# Antibody recognition of PemK

The target was the growth inhibitor PemK from Actinomycetes.

Target sequence: MTTFSESQAEFPGAEGPYATTEADPGDVGAVRTQYAPEHDGDPDPGEIVWTWVPYEERDGRGKDRPVLVVAREEAGTLLAVQLTSKRHDGGDWLAIGAGPWDREGRDSWVVLDRVLRVHDRGMRREACALDRGRFNLVVNRLRELYGWA

Starting antibody Fv, with each chain numbered sequentially: VH: DVQLQESGPSLVKPSQTLSLTCSVTGDLSLFVGSSWIRKFPGNRLEYMGYVTRRGKPRYNPSLKSRISITRDTSKNQYYLDLNSVTTEDTATYYCANLALTYWGQGTLVTVSA VL: DIVLTQSPATLSVTPGNSVSLSCRASQSISSSLHWYQQKSHESPRLLIKAASTRASGIPSRFSGSGSGTDFTLSINSVETEDFGMYFCQQRKGYRATFGGGTKLEIK

A model of the two together, with the target as the first chain:
């Protein structure tokens, strides 16, 4: 048994120039939300990726979590929403059911009231995408909440 | 739909704090935060800032030292405080959602001795 | 900071005629330009989002165009209910700014 801390493993997006941050809804400019999860190796809207998601306390802690890519910004960064398997009743999340992002087959929800900014180099990819129908439901709700085109 | 209504005093003296409340009713699934906007005499609009439902505010830098936007989610109310007002703060104040698609009716606040 | 300059300040038109309203940004904002209408004693109403997309319920006589720094709101065959103030608005970064407005009035 090792004597070092297993929690010290580095995860894409945890720190450095490609760290995942929380996007300010007032800072989001023009975005591209067109569903394209199989584009030339670049992550695009519709893809589910894993990245370090910082806790709201912003104390350097966080967790590697699946996020749904919902938009690409002009500067080349991505906007994403976190997936969770905990059931939620409020209108600030949307049920997306089960899929390959959860080995245990649990139902998932996306968290709509917290938008993340993710870098191509700050994520881990597992060839995982949400289908167009469910993706469109998520993006339409985000457009309504935040005024995206 | 979401309905927004501003409330608060219509007259505030210089150097005091202007305090307004935005009450939100209707379909709250469409409301993840509130913006505040004011319209000066002469029809100039100024975006003042917002607070998200999670409580994270952002302010117009021109107001940063004087403005506070907060909320009470249990009451579905959002609050604007503007400190140290002058007559130049006389305006009609609006609350709105983050997307600026739902607006209150507005409330005129006059700053006068 | 981004300044939006609207012209003309006042536009007089006979109902049935068409008009164009201009908004110019001090630096490129791509297509992140929105148009609002405000009639007397009413709150602002979103007309066009992202330069060219009509908001829900907006009549087809309203259309928007432009990108970068130069944007236009067009109203084909102005109707009497269209008179009022028109504002452009942008949000790049965490600050939103509005143009100074164009008053559309009956000739």

All structures and binding outcomes here are computed predictions, with no affinity measurements behind them.

## 1. Heavy S29Q + R54H

Set against the starting design, heavy S29Q + R54H was predicted to bind far more weakly. In CDR-H1, Q29 kept the serine's contact with target G91. In CDR-H2, R54 had formed salt bridges to target E56 and D113, whereas H54 offered hydrogen bonds. Losing positive charge beside two acids was a plausible cause, although neither swap was tested alone.

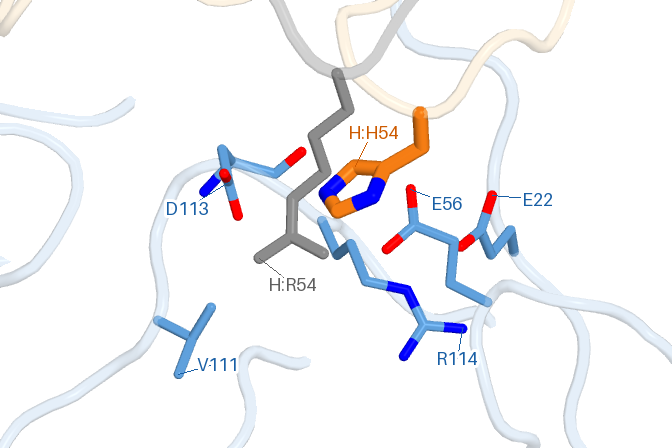
Heavy R54H near target E56, D113 and R114, with the old side chain gray, the new one orange and target residues blue. Here and below, any dashes link polar atoms that lie close in one sampled model; the text follows the consensus of the predictions, so the two can differ.

## 2. Heavy S29R + V32I

Heavy S29R + V32I kept predicted affinity at baseline. R29 stayed against target G91 and added a backbone hydrogen bond with target R141. I32, also in CDR-H1, met the same target residues as valine: D113, L145 and Y146. Neither swap was kept.

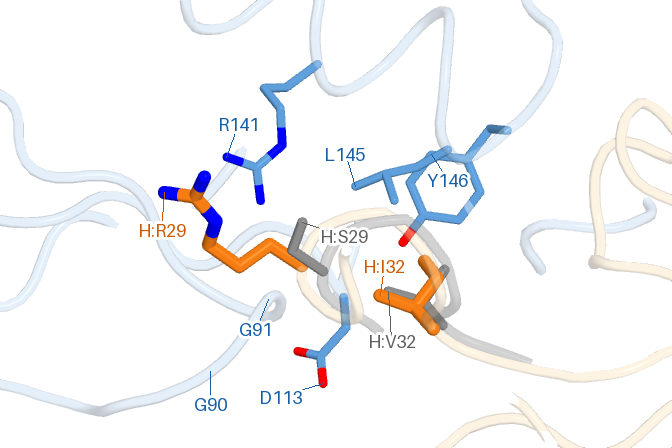
Heavy S29R + V32I among target G91, D113, R141, L145 and Y146.

## 3. Heavy L98F

Against the starting design, heavy L98F won on predicted binding. This CDR-H3 leucine had rested on target Y146, while phenylalanine also reached target P25 and G26. Its broad ring probably suited the flat surfaces of proline and tyrosine. Heavy T52 and light Y94 gained contacts with the same target loop, though heavy A99 eased away from target Y146. This became the best design so far.

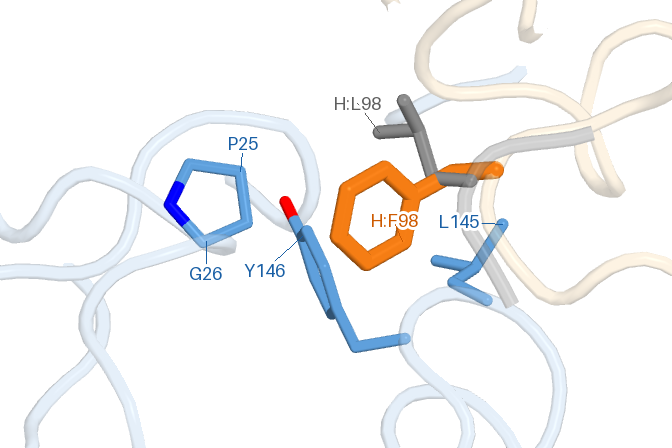
Heavy L98F beside target P25, G26 and Y146.

## 4. Heavy F31D

With heavy F31D, binding was expected to be far poorer. The CDR-H1 phenylalanine had only grazed target D92 and L145. Aspartate lay against target W93 instead, with the antibody docked differently. The ring may have supported its own loop, but its sparse target contacts did not explain the loss.

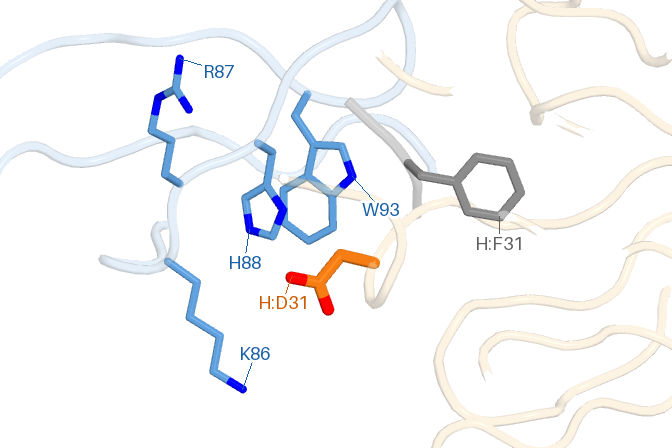
Heavy F31D near target H88 and W93, with the old binder overlaid on the new pose.

## 5. Heavy S29R + R58H

In the model, heavy S29R + R58H left the antibody binding less tightly. R29 traded target G91 for target R141, gaining a backbone hydrogen bond but bringing two positive charges together. In CDR-H2, H58 lost the arginine's salt bridges to target D24 and D27. Since S29R had been tolerated in candidate 2, the missing bridges were the likelier cause.

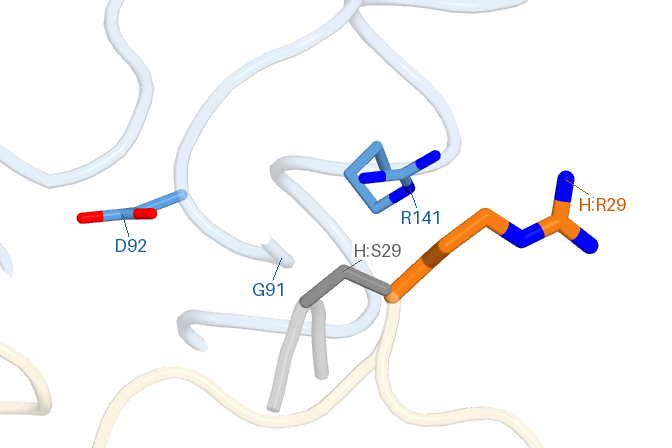
Heavy S29R near target G91, D92 and R141.

## 6. Heavy R53K + R58K

The predicted binding of heavy R53K + R58K was indistinguishable from that of the best design so far. In CDR-H2, K53 preserved the salt bridge to target D92, and K58 those to target D24 and D27. Positive charge apparently mattered more than arginine's particular shape. The pair was not retained.

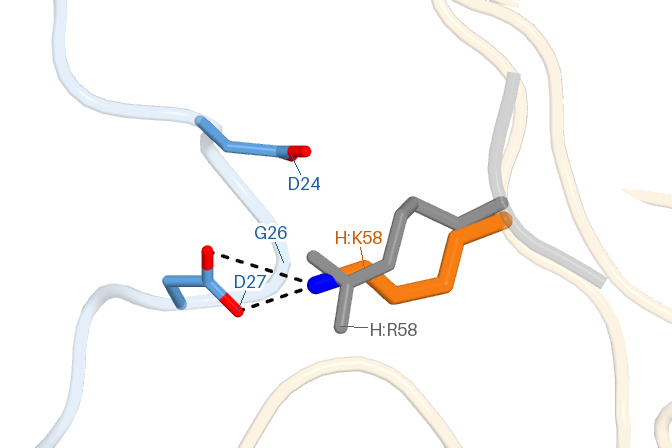
Heavy R58K beside target D24 and D27.

## 7. Heavy S29G

Heavy S29G left computed affinity essentially unchanged. Serine had leaned on target G91, whereas glycine only skimmed it and nearby residues. That small contact seemed to contribute little, and serine stayed.

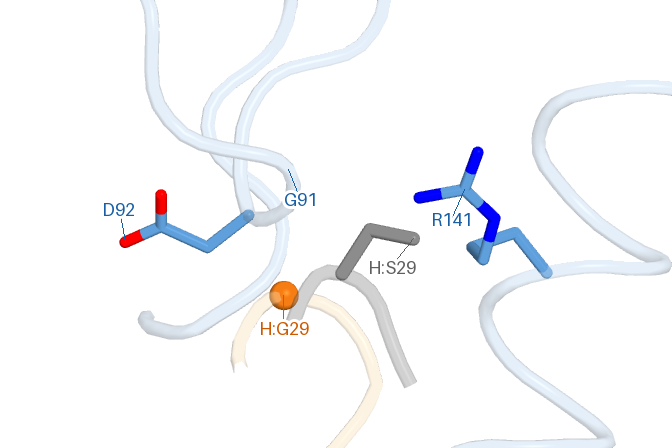
Heavy S29G near target G91, D92 and R141.

## 8. Heavy Y102W

Against the best design so far, heavy Y102W was a predicted tie. The CDR-H3 tyrosine had brushed target E144, and tryptophan made no lasting contact. A larger ring apparently had nothing to grip at this edge, and it was not adopted.

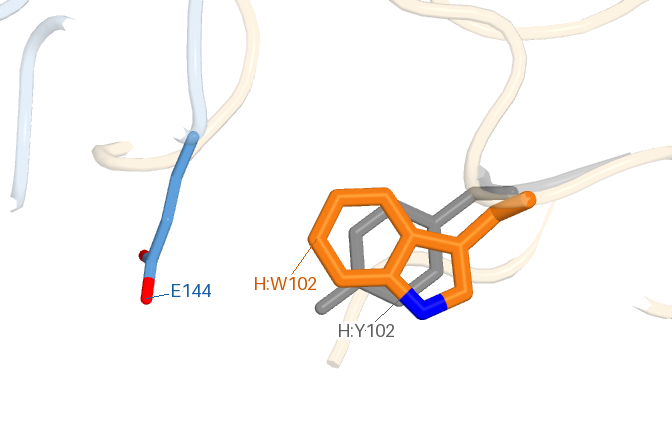
Heavy Y102W near target E144.

## 9. Heavy A99L

With heavy A99L, modelled binding was much poorer. Alanine in CDR-H3 had lightly touched target residues E144 to G147. Leucine pressed against target L145, Y146 and G147, while heavy Y50 stopped resting on target G26. Added bulk at this helix end may have disturbed the fit elsewhere.

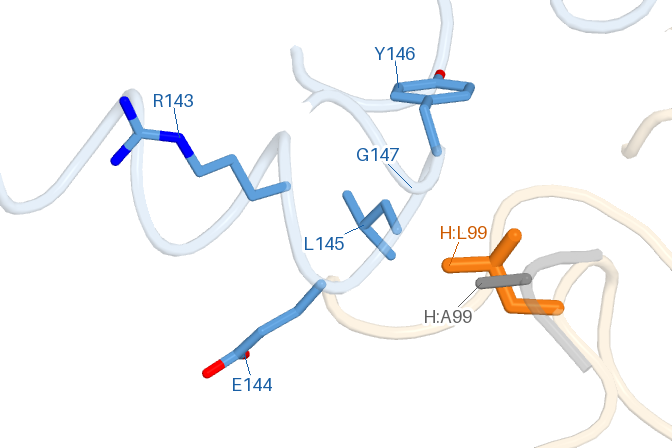
Heavy A99L beside target L145, Y146 and G147.

## 10. Heavy R53P + R54K

Heavy R53P + R54K was predicted to leave the antibody binding far less tightly. P53 gave up the salt bridge to target D92. K54 still paired with target E56 and D113 but lost the hydrogen bond to the latter's backbone. The antibody moved, and heavy R58 parted from target D24. Proline's rigidity and lack of charge may have contributed, but the two effects could not be separated.

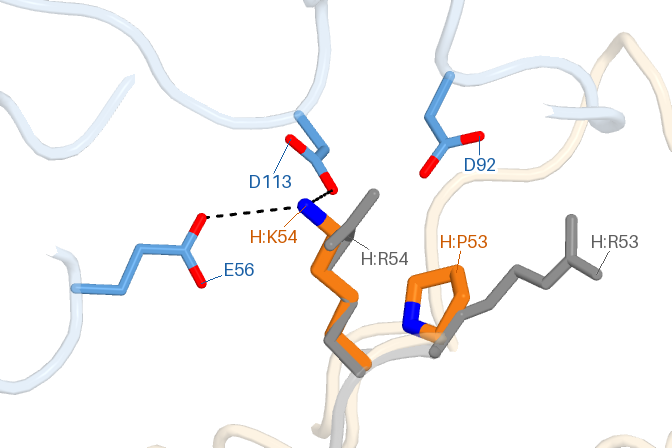
Heavy R53P + R54K near target E56, D92 and D113, with the old binder overlaid on the new pose.

## 11. Heavy V32Y + R54Q

Compared with the best design so far, heavy V32Y + R54Q showed greatly inferior computed binding. Y32 kept target Y146 but exchanged target D113 and L145 for P25. Neutral Q54 lost both salt bridges, and heavy Y50 separated from target G26 as the antibody shifted. Either the bulk or the missing charge could have been responsible.

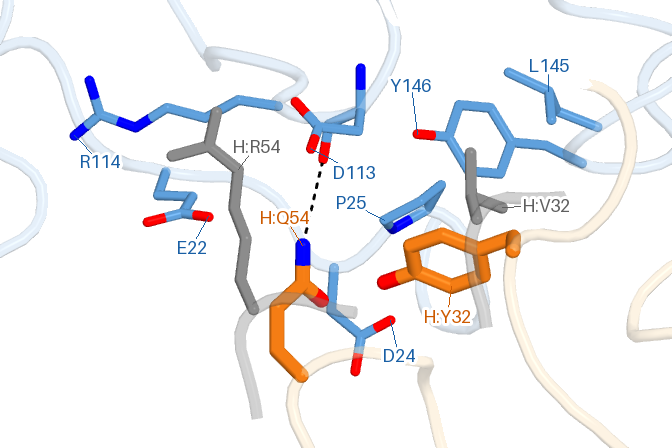
Heavy V32Y + R54Q among target P25, D113, L145 and Y146.

## 12. Heavy Y50V + R53T

Heavy Y50V + R53T lowered predicted affinity. Y50, in CDR-H2, had hydrogen-bonded to target D24 and the backbone of target G26, and the shorter valine reached neither. T53 replaced the salt bridge to target D92 with a hydrogen bond. The antibody settled differently, and both swaps plausibly loosened its hold on the acidic loops.

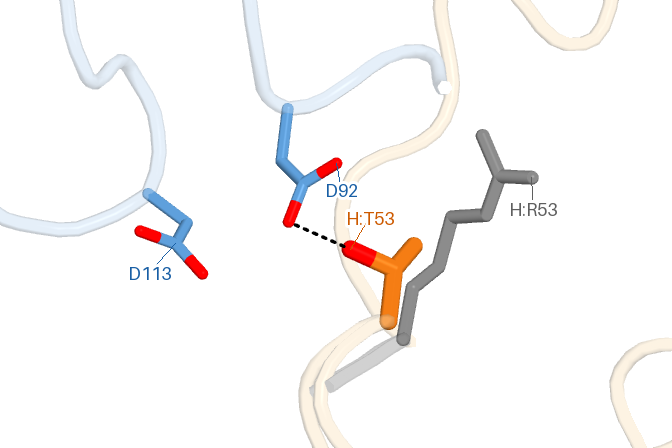
Heavy R53T near target D92 and D113, with the old binder overlaid on the new pose.

## 13. Heavy F98Y

Heavy F98Y lost to the best design so far on modelled binding. Tyrosine kept target P25 and Y146, left target G26 and hydrogen-bonded to target D24. Meanwhile the antibody shifted and heavy Y50 lost its bonds to target D24 and G26. The added hydroxyl may have competed with an existing partner.

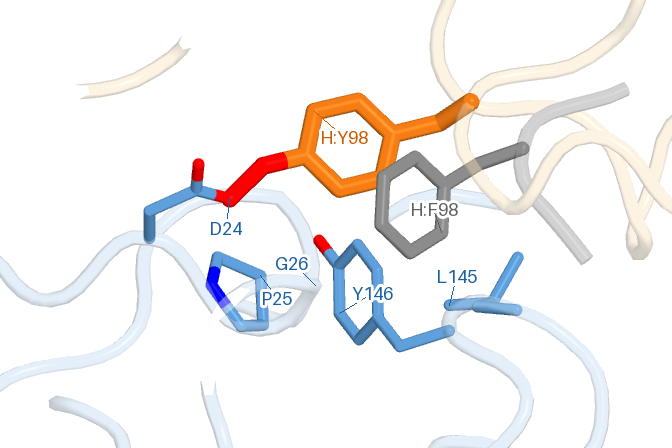
Heavy F98Y among target D24, P25, G26 and Y146.

## 14. Heavy A99F

With heavy A99F, binding was expected to be much weaker. Phenylalanine turned alanine's light touch into fuller contact with target Y146 and G147, but heavy Y50 lost target G26 and heavy T52 lost target P25. As with leucine, a large residue here seemed to cost contacts on the opposing loop.

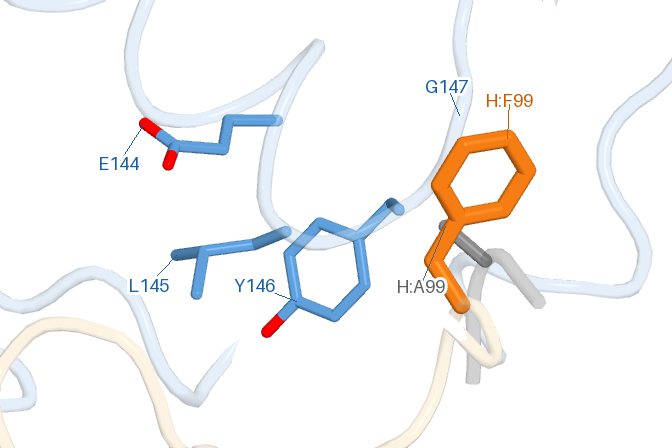
Heavy A99F beside target Y146 and G147.

## 15. Heavy R53K + K56F

In the model, heavy R53K + K56F left the antibody binding more tightly. K53 bridged to target D113 as well as D92. In CDR-H2, K56 had paired with target E22 but sat near the positive target R58. Phenylalanine removed both interactions and lay along target E22, A23 and D24. R53K had been part of a tie in candidate 6, which hinted at F56 as the source of the gain without isolating it. Both swaps entered the best design so far.

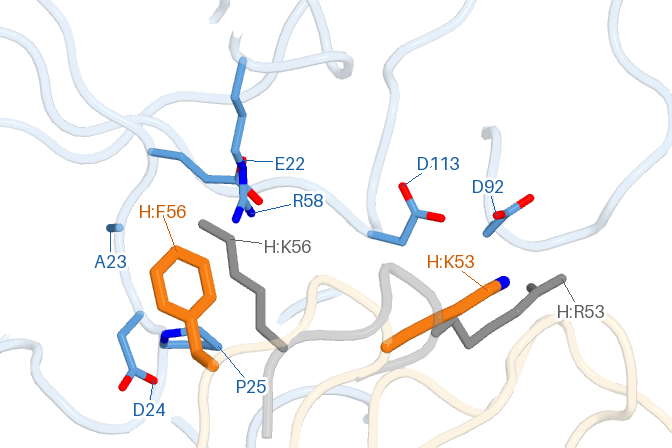
Heavy R53K + K56F among target E22, A23, D24, R58, D92 and D113.

## 16. Heavy V32I + F56W

Set against this new baseline, heavy V32I + F56W had inferior predicted binding. I32 kept target L145 and Y146 but lost D113. W56 kept target E22 and D24 but lost A23, and both salt bridges of heavy K53 disappeared. V32I had been tolerated in candidate 2, so the larger ring was the more likely, though unconfirmed, cause.

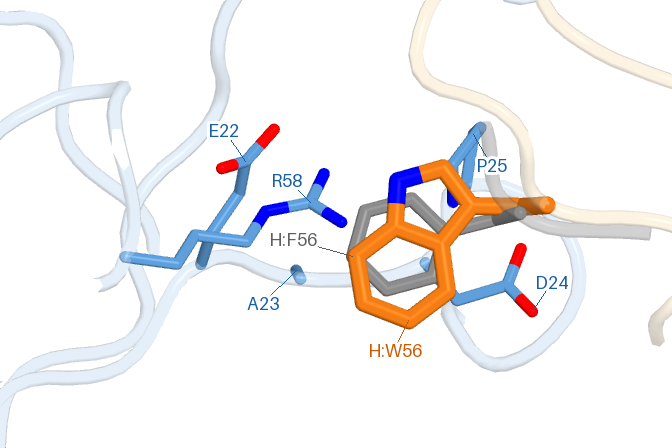
Heavy F56W beside target E22, A23 and D24.

## 17. Light G93K

Light G93K held computed affinity level with the best design so far. The CDR-L3 glycine had just grazed target G26, and lysine added a salt bridge to target D27. That acid already paired with heavy R58, so a second partner perhaps added little. The swap was not kept.

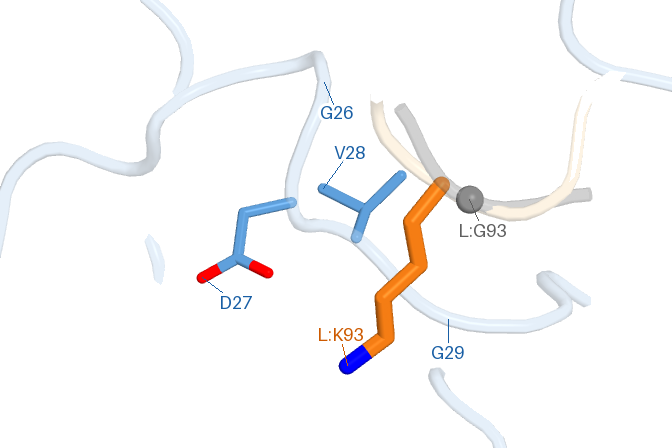
Light G93K near target G26 and D27.

## What the predictions favor

The best design overall was candidate 15, carrying heavy R53K + K56F + L98F. It was predicted to bind far better than the start, with a confidently modelled interface.

Final sequence: VH: DVQLQESGPSLVKPSQTLSLTCSVTGDLSLFVGSSWIRKFPGNRLEYMGYVTKRGFPRYNPSLKSRISITRDTSKNQYYLDLNSVTTEDTATYYCANFALTYWGQGTLVTVSA VL: DIVLTQSPATLSVTPGNSVSLSCRASQSISSSLHWYQQKSHESPRLLIKAASTRASGIPSRFSGSGSGTDFTLSINSVETEDFGMYFCQQRKGYRATFGGGTKLEIK

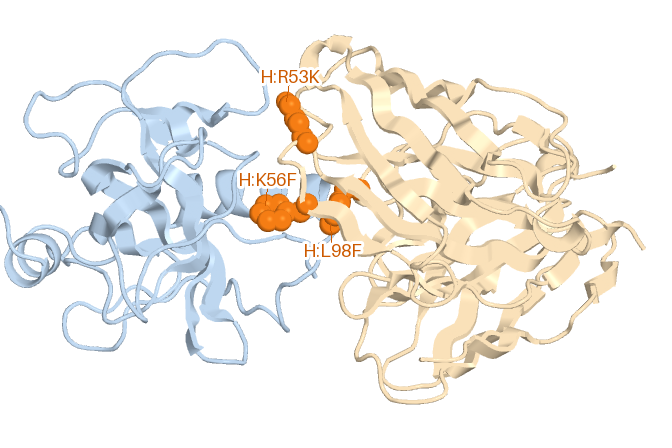
The final complex, with the target pale blue, the binder pale orange and side chains that differ from the start as orange spheres.

The predictions favored positive CDR-H2 side chains facing the target's acids. Lysine or arginine served at heavy 53, opposite target D92, and at heavy 58, opposite target D24 and D27. Arginine was the safest choice at heavy 54, near target E22 and E56, although it was only ever replaced alongside another swap.

They also favored aromatic rings around the target loop from E22 to D27: phenylalanine at heavy 98, spanning target P25 and Y146, phenylalanine at heavy 56, and tyrosine at heavy 50, with light Y94 holding the backbone of target G26. Near target L145 and Y146, compact residues suited best, namely valine at heavy 32 and alanine at heavy 99.

The changes to avoid were bulk at heavy 99, a hydroxyl on heavy F98, aspartate in place of heavy F31, and probably tryptophan at heavy 56 or any loss of charge at heavy 53, 54 or 58. Swaps at heavy 29, heavy 102 and light 93 offered no predicted gain.